# Side-chain edits at a nanobody interface with a DUF4326 protein

An aromatic residue, a phenylalanine one position from the C terminus, is the most distinctive feature of the site examined here. It belongs to a DUF4326 domain-containing protein from Phaeodactylibacter sp., the target for a 119-residue nanobody. All structures and outcomes below were predicted by computation, and none was measured.

Target sequence: MPKRIHRKTRYTKLPEGAVLVTRGSRWGNPFRLVEHGGEYTREESIRLYREYIIKKIREEPERYDLSLLRGKDLACSCKLEELCHGDVLLELANGPAFA

Starting nanobody: QVQLQESGGGLVQSGGSLRLSCAASRNIIFPYLMGWYRQAPGNQRELVASIDTFERANYVDSVKGRFTISRDIAENTVYLQMNSLNPEDTAVYYCKGRSFLRGRMHDYWGKGTQVTVSS

This is the structural model for those sequences.
């Protein structure tokens, strides 16, 4: 099952096949947390990111192609015990349909 | 934890219409897939319609053209518009949500709402 990977530093080597979803990537979360100098709580940031990324996927499907993420571990700087935008991406990319 | 609350069931004449609603309680873990199932007495629970985050809908053949599923992501709610009802649509209708969190699939069920279609 694909999972989130916590990248402790930018020098941390990622497992082969893992995809970075940090701020510098197309998948980054632009809604910065208050604890990182932004204006959003974690709950607000993730809610806004969900709406934002769904819109991006609809408007630019070639750039924001979920098949690039399907089945892949996603690396970000968030702690594993905290919800983050990587959880939204895992859900959208890997959620199975009703049988 | 996600909880689902159905409303809109009731008694209706054949040929009539009803609109079911289902609200999910947690916005941040909003299920990526929502749907309606139904169960008539003596039968297994069966999928009626589903809709994903991108509003792509699927229907069982027996309801195509009569039922319409829709969702409001901002209100965390899914709807089932049921038109041209017939007595064979009589069942308990259940809302179902599916989330996929940290590599695990989670299914959530509502308590159900009775729909009764009189001839």
């Amino acid at each position: 099952m694909p999972k989130r990977i916590h990248r402790k530093t930018r020098y941390t080597k990622l497992p082969e096949g893992a995809v970075l979803v940090t701020r510098g990537s197309r998948w980054g979360n632009p809604f910065r947390l208050v604890e990182h100098g932004g204006e959003y709580t974690r709950e607000e940031s993730i809610r806004l990111y969900r709406e934002y990324i769904i819109k991006k996927i609809r408007e630019e499907p070639e750039r924001y192609d979920l098949s690039l993420l399907r089945g892949k571990d996603l690396a970000c700087s968030c702690k594993l015990e905290e919800l983050c935008h990587g959880d939204v991406l895992l859900e959208l990319a890997n959620g199975p349909a009703f049988a | 934890q996600v909880q689902l609350q159905e409303s809109g069931g009731g008694l209706v004449q054949s040929g009539g219409s009803l609109r079911l609603s289902c609200a999910a309680s947690r916005n941040i873990i909003f299920p990526y897939l929502m749907g309606w199932y139904r169960q008539a007495p003596g039968n297994q629970r069966e999928l009626v319609a589903s809709i994903d985050t991108f509003e792509r809908a699927n229907y069982v053949d027996s309801v195509k053209g009569r039922f319409t599923i829709s969702r409001d992501i901002a209100e965390n709610t899914v709807y089932l518009q049921m038109n041209s009802l017939n007595p064979e649509d009589t069942a308990v209708y259940y809302c179902k949500g599916r989330s996929f969190l940290r590599g695990r699939m989670h299914d959530y069920w509502g308590k159900g709402t009775q729909v009764t279609v009189s001839s």

Numbering runs sequentially along each chain, without an antibody scheme. In the starting model, binder residues from all three CDRs and the framework gathered around the target's F98, while others reached its helices and N terminus. Edits always refer to the binder, and each design was built from and compared with the running best, initially the starting nanobody.

## 1. I28L/R98F/L101Y

With I28L/R98F/L101Y, predicted binding was far weaker, and no reliable complex emerged. In CDR1, I28 had touched target E43. In CDR3, L101 had rested on target D87, while R98 had hydrogen-bonded to the backbone of target A97 and lain against target F98. A phenylalanine side chain cannot donate that bond, a possible cause of the decline.

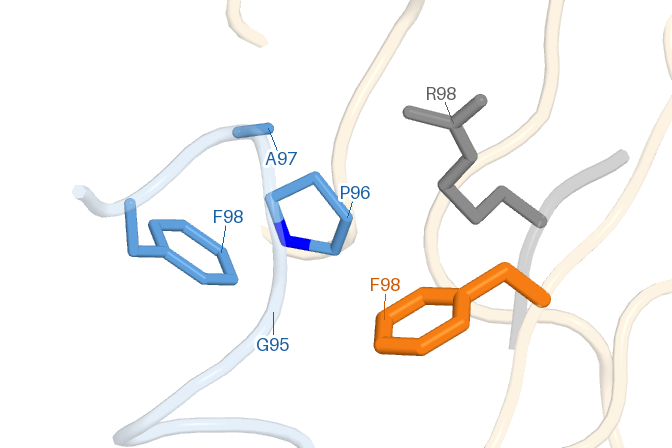
R98F beside target P96, A97 and F98, with the old side chain gray, the new one orange and target residues blue. In every panel, a dashed line is a polar contact in that particular model; the discussion ignores those that don't recur across predictions.

## 2. I28P/I29L/R98E

I28P/I29L/R98E also made predicted binding much weaker, leaving the nanobody's placement uncertain. The CDR1 isoleucines had met target E43 and L83. Proline restricts a loop's backbone, and glutamate at 98 reverses the charge and offers no donor to a backbone carbonyl, so either could have contributed.

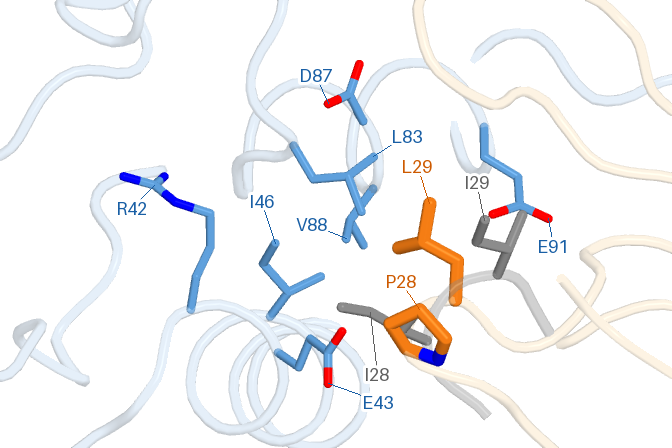
I28P and I29L near target E43 and L83.

## 3. L33K/R98A

Predicted binding was far weaker for L33K/R98A, which had no dependable pose. Binder L33, in CDR1, had lain against target A97 and F98. Lysine brought a charge to this nonpolar patch, while alanine removed most of the arginine serving the same residues.

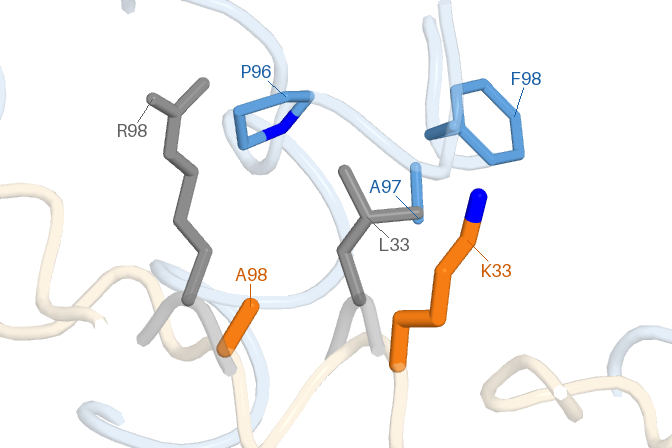
L33K and R98A beside target P96, A97 and F98.

## 4. S50E/R98T

S50E/R98T gave much weaker predicted binding and an unresolved interface. Binder S50, in CDR2, had sat against target F98, where a larger, charged glutamate may fit poorly. Threonine at 98 was probably too short to reach the target backbone as arginine had.

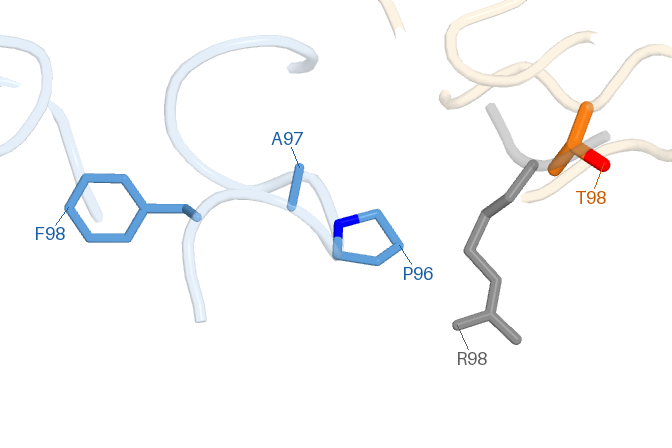
R98T near target P96, A97 and F98.

## 5. S50K/G103P

For S50K/G103P, predicted binding was again far weaker, with no credible docking even though binder R98 remained. As with glutamate, lysine at 50 may have crowded target F98. In CDR3, G103 had only grazed target M1 and P2, but proline could have distorted the loop.

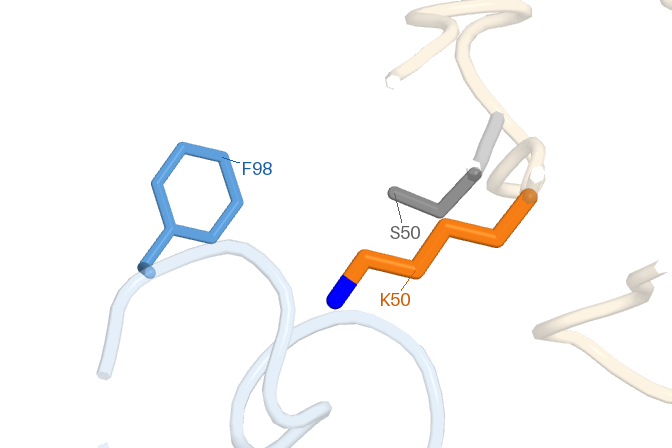
S50K next to target F98.

## 6. F30L/R98Q

F30L/R98Q left predicted binding much weaker and the binding mode undefined. Binder F30, in CDR1, had leaned on target R50 and hydrogen-bonded to it through the main chain, a bond leucine could in principle keep. Glutamine at 98 can donate hydrogen bonds but lacks arginine's reach and charge.

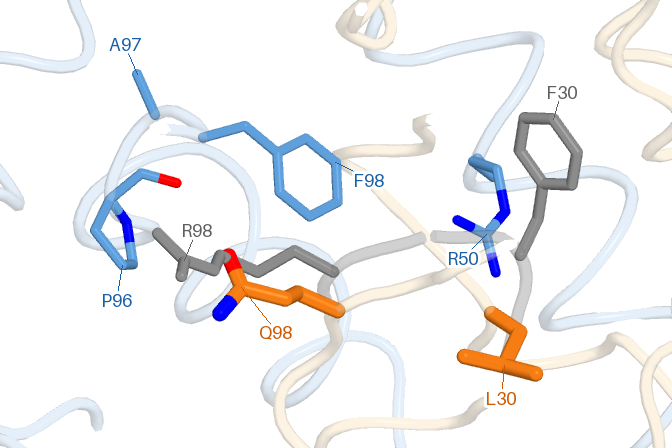
R98Q and F30L with target R50, A97 and F98.

## 7. F54L/L101G

The pair F54L/L101G was predicted to bind far more weakly and could not be placed reliably. Binder F54, in CDR2, had covered a hydrophobic patch formed by target I54, I57 and L66. Leucine offers less surface there, and glycine at 101 removed the side chain that had met target D87.

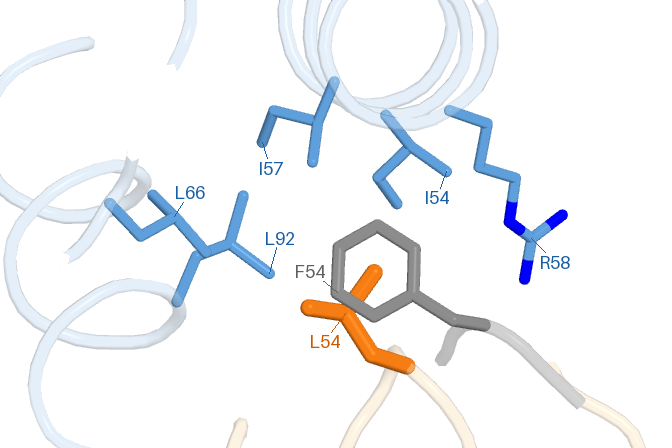
F54L facing target I54, I57 and L66.

## 8. L33A/F54L/R98I

Much weaker predicted binding followed L33A/F54L/R98I, again without a trustworthy complex. The edits shrank the side chains facing the target's tail and its helical patch, and removed the donor to target A97. Their separate costs could not be distinguished.

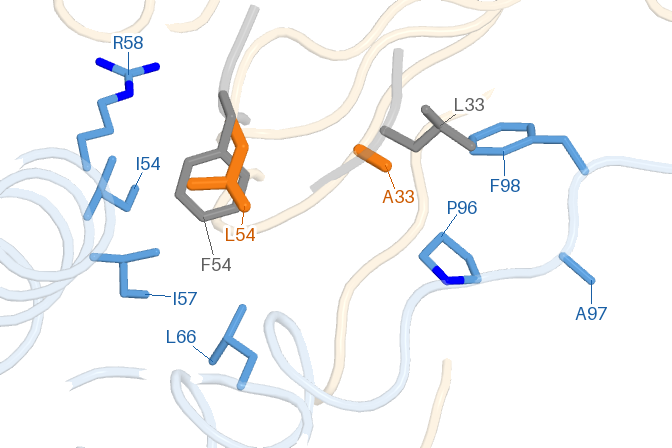
F54L and L33A with target I54, I57, L66, A97 and F98.

## 9. L33A/F100L

L33A/F100L made predicted binding far weaker and left the pose uncertain. Binder F100, in CDR3, had spanned target M1, E91, N94 and G95, and leucine kept its nonpolar character with less bulk. Alanine at 33 may have left a gap beside target A97 and F98, though neither edit was tested alone.

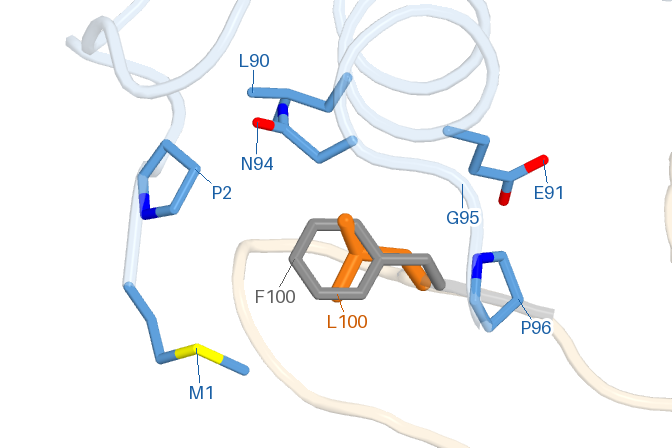
F100L among target M1, E91, N94 and G95.

## 10. Y32R/L33I/E55N

With Y32R/L33I/E55N, predicted binding was much weaker and no convincing arrangement was found. Binder Y32, in CDR1, had lain across target E91, G95 and P96, hydrogen-bonding to E91 through its main chain and to the P96 backbone. Losing that ring seems the likeliest cause, since L33I was conservative and E55, in CDR2, had scarcely reached target R58.

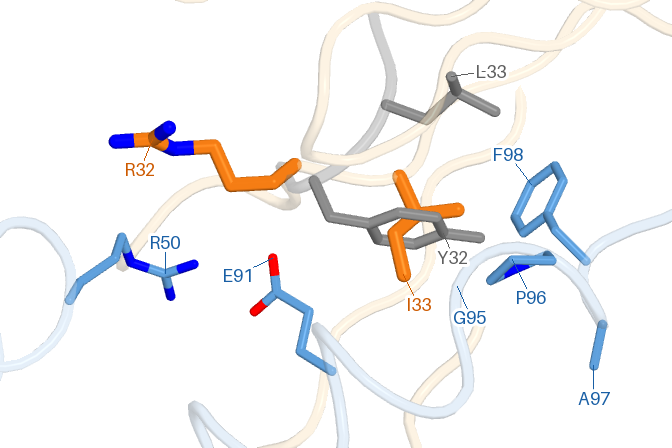
Y32R and L33I beside target E91, G95, P96 and F98.

## 11. K96I/G103S

K96I/G103S made predicted binding far stronger, and both edits entered the running best. In CDR3, I96 met target F98 as lysine had, but without placing a charge near the ring. Where glycine had hardly engaged the target, S103 hydrogen-bonded to R4 and the L80 backbone, touched L80, and bonded to D87 through its own main chain.

Nearby contacts shifted too: binder F54 traded target I54 for L92, binder F100 traded target E91 and N94 for D87, and binder R102 settled against target E81. The gain could reflect a more hydrophobic contact at 96, the new polar bonds at 103, or both.

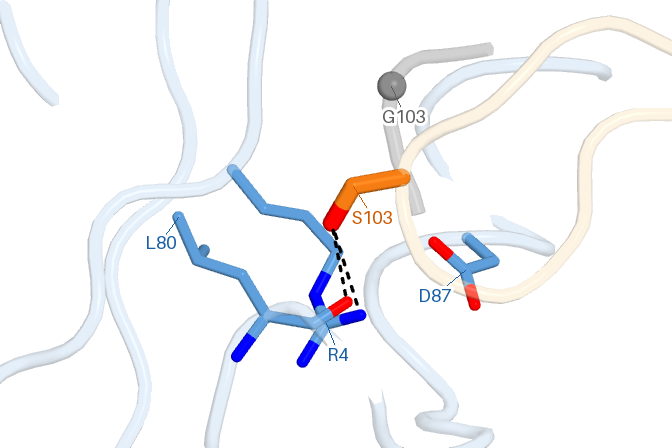
G103S with target R4, L80 and D87, the old binder laid onto the new pose.

## 12. F30I/L33R

Predicted binding became far weaker with F30I/L33R, which was not retained. Binder I30 still touched target R50, and R33 still met target A97 and F98, although it brought a charge to that nonpolar surface. Binder F100 regained target E91, but S103 lost its bonds to target R4 and L80, suggesting that the disturbance extended to CDR3.

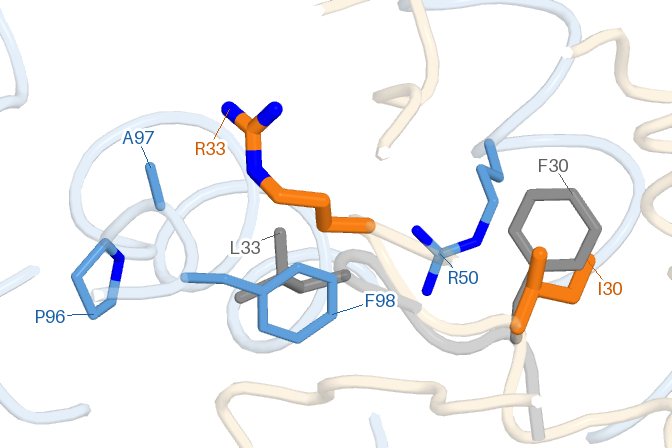
L33R and F30I near target R50, A97 and F98.

## 13. F30T/L33I

F30T/L33I gave stronger predicted binding and became the running best. Binder I33 preserved the nonpolar contact with target A97 and F98. T30 only brushed target R50 and E91, while binder I29 gained a contact with target L83. A ring at 30 was evidently dispensable, but these modest changes did not clearly explain the improvement.

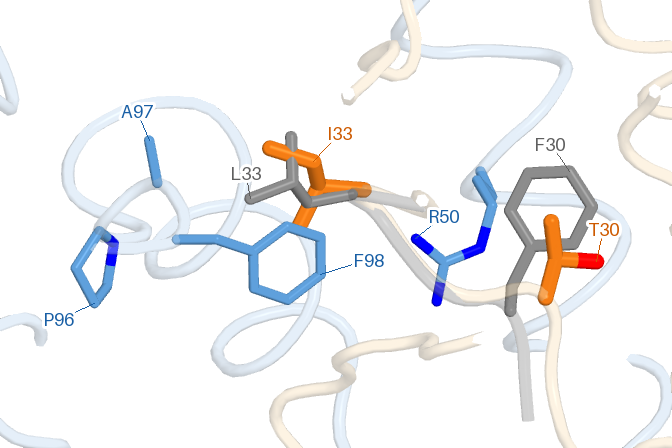
L33I and F30T with target R50, A97 and F98.

## 14. T30V/G35S/S103D

For T30V/G35S/S103D, predicted binding was much weaker and the pose became unreliable. Binder T30 and G35, both in CDR1, had been marginal contacts, although serine at 35 added bulk near target F98. Aspartate at 103 might have paired with target R4, but it could not donate to the L80 backbone and may have been repelled by D87.

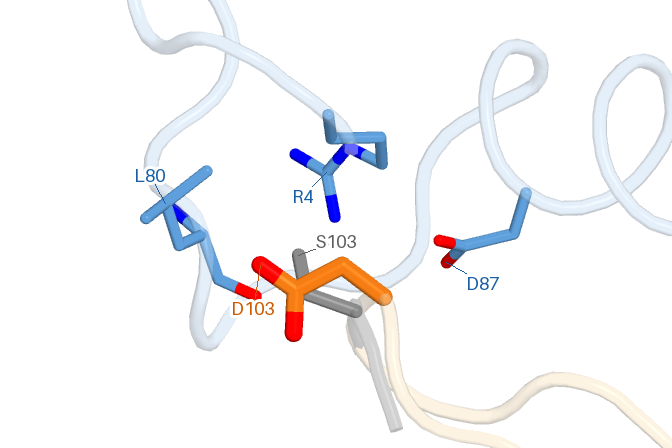
S103D near target R4, L80 and D87, the variant laid onto the earlier design's pose.

## 15. Y32F/I96K/S103L

Y32F/I96K/S103L was predicted to bind far more weakly, with no well-defined complex. Phenylalanine at 32 lacked the hydroxyl for bonding to the target P96 backbone, lysine returned a charge beside target F98, and leucine could not reproduce serine's side-chain bonds to target R4 and L80. Any of these may have mattered.

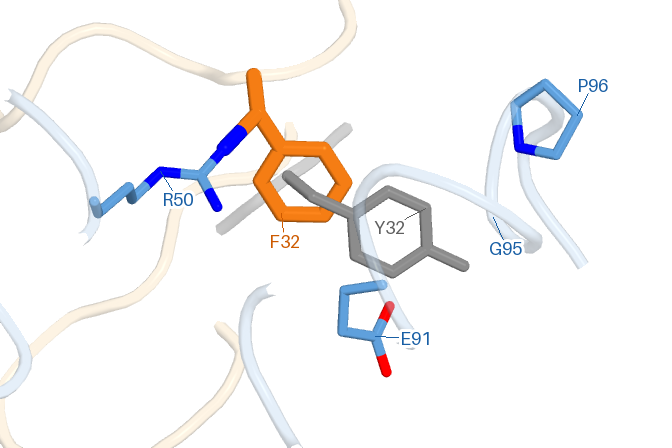
Y32F beside target E91, G95 and P96.

## 16. P31F/T53V/F100L

Predicted binding was stronger with P31F/T53V/F100L, and all three edits were carried forward. In CDR1, P31 had made no lasting contact, and F31 only skimmed target R50. In CDR2, V53 kept threonine's contact with target I54 but left L92. L100 gave up target M1, D87 and L90, keeping its main-chain bond to E91 and now resting against that residue.

Binder I29 moved from target L83 to E51 and gained a main-chain bond to R50. Binder F54 recovered target I54, while R102 stopped leaning on target E81 and E82. Removing proline may have let CDR1 resettle, and valine plausibly suited the hydrophobic helix face, but no edit could be credited individually.

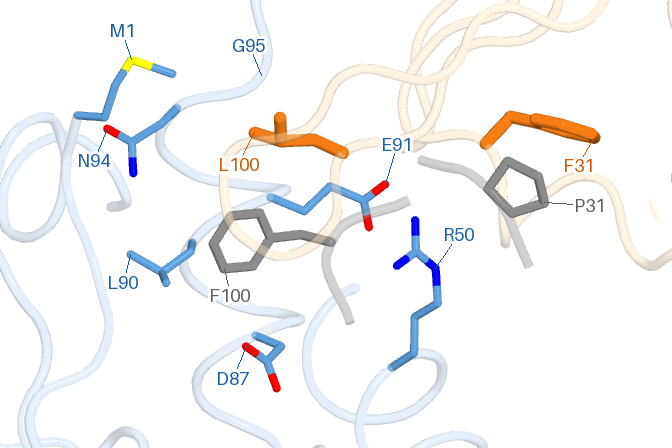
F100L and P31F with target M1, R50, D87, L90 and E91.

## 17. V53I/I96L

Although conservative, V53I/I96L made predicted binding far weaker and left no dependable pose. Binder V53 had touched target I54, and binder I96 had touched target F98. Both replacements were hydrophobic, so the added methylene at 53 or the altered branching at 96 may have spoiled a close fit.

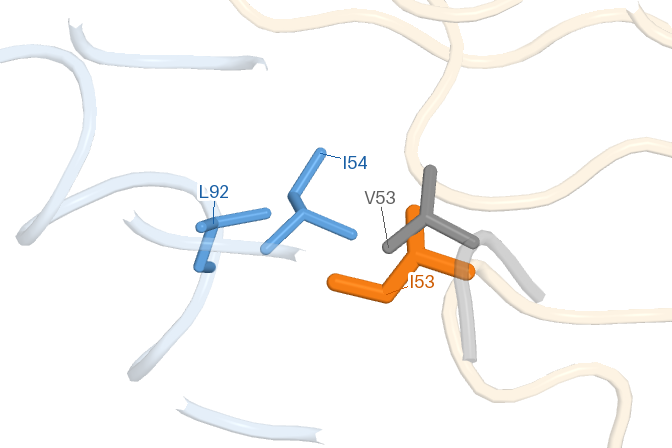
V53I near target I54 and L92, the variant laid onto the earlier design's pose.

## 18. F31L/R98H

F31L/R98H produced much weaker predicted binding and an uncertain placement. Binder F31 had been peripheral, whereas R98 by now bonded to the backbones of target P96 and A97 while lying against F98. Histidine, shorter and mostly neutral, probably could not do the same.

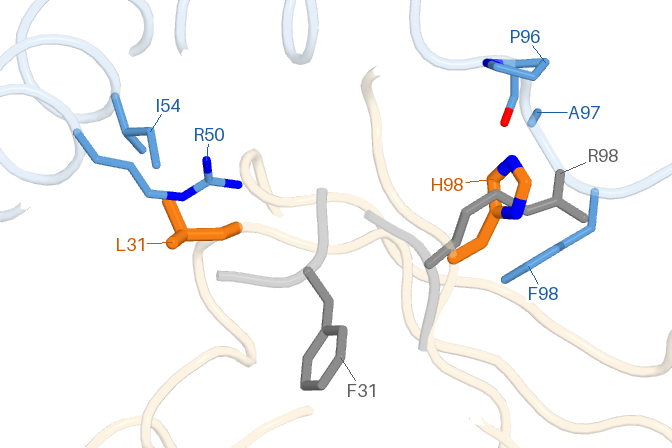
R98H and F31L with target R50, P96, A97 and F98, the variant laid onto the earlier design's pose.

## 19. T30D/F54I/L100T

With T30D/F54I/L100T, predicted binding was weaker, and the running best stood. Binder D30 formed a salt bridge with target R47 and a main-chain bond to R50, and T100 added a hydrogen bond to target E91 while keeping leucine's contacts. However, isoleucine at 54 touched only target I57, where phenylalanine had also covered I54, R58 and L66. The lost packing may have outweighed the polar gains.

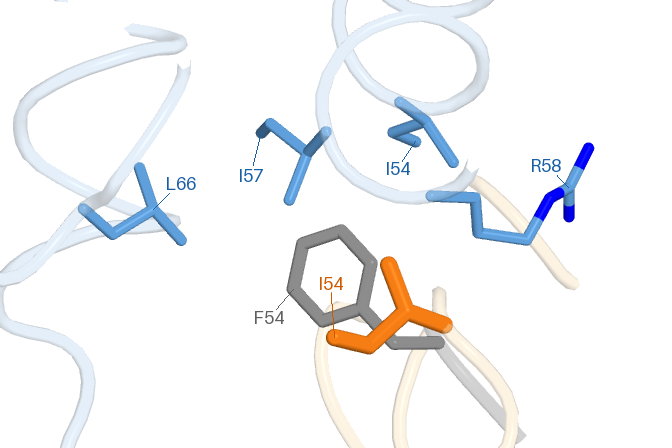
F54I against target I54, I57, R58 and L66.

## What the predictions favored

The best overall was design 16, carrying F30T/P31F/L33I/T53V/K96I/F100L/G103S. Its interface was modelled with confidence, and its predicted binding was far stronger than the starting nanobody's.

Final nanobody: QVQLQESGGGLVQSGGSLRLSCAASRNIITFYIMGWYRQAPGNQRELVASIDVFERANYVDSVKGRFTISRDIAENTVYLQMNSLNPEDTAVYYCIGRSLLRSRMHDYWGKGTQVTVSS

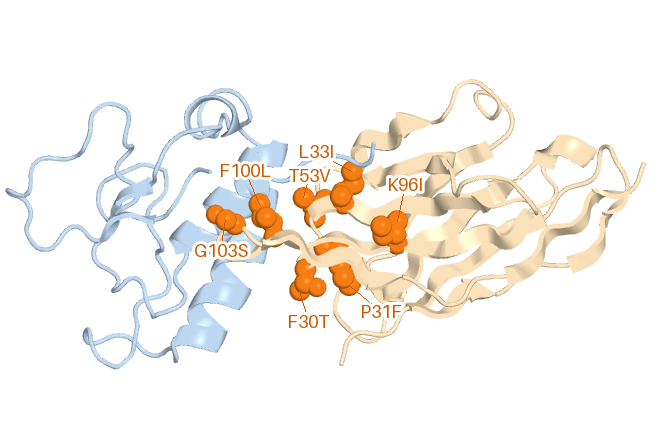
The whole final complex, with the target pale blue, the binder pale orange and side chains that differ from the start as orange spheres.

Because edits always came in groups, the preferences at single positions remain inferences. The predictions favored enclosing target F98 with binder I33, Y37, L47, a small S50 and I96. They also favored binder Y32 and R98 for holding the backbone of the target's tail, as every design replacing either lost a reliable pose.

On the target's helices, the preferred binder residues were a compact V53 and an aromatic F54, with I29 and L100 bonding through their main chains to target R50 and E91. A small serine was favored at 103, although in the final model it touched target M1 and binder R102 supplied the bonds to the L80–E82 backbone. Like charges remained close, with binder R102 near target R4 and binder R71 near target R58.

The predictions argued against charged side chains at binder positions 33, 50 and 96, against removing the ring at 54 or the arginine at 98, and against assuming that similar hydrophobic residues are interchangeable.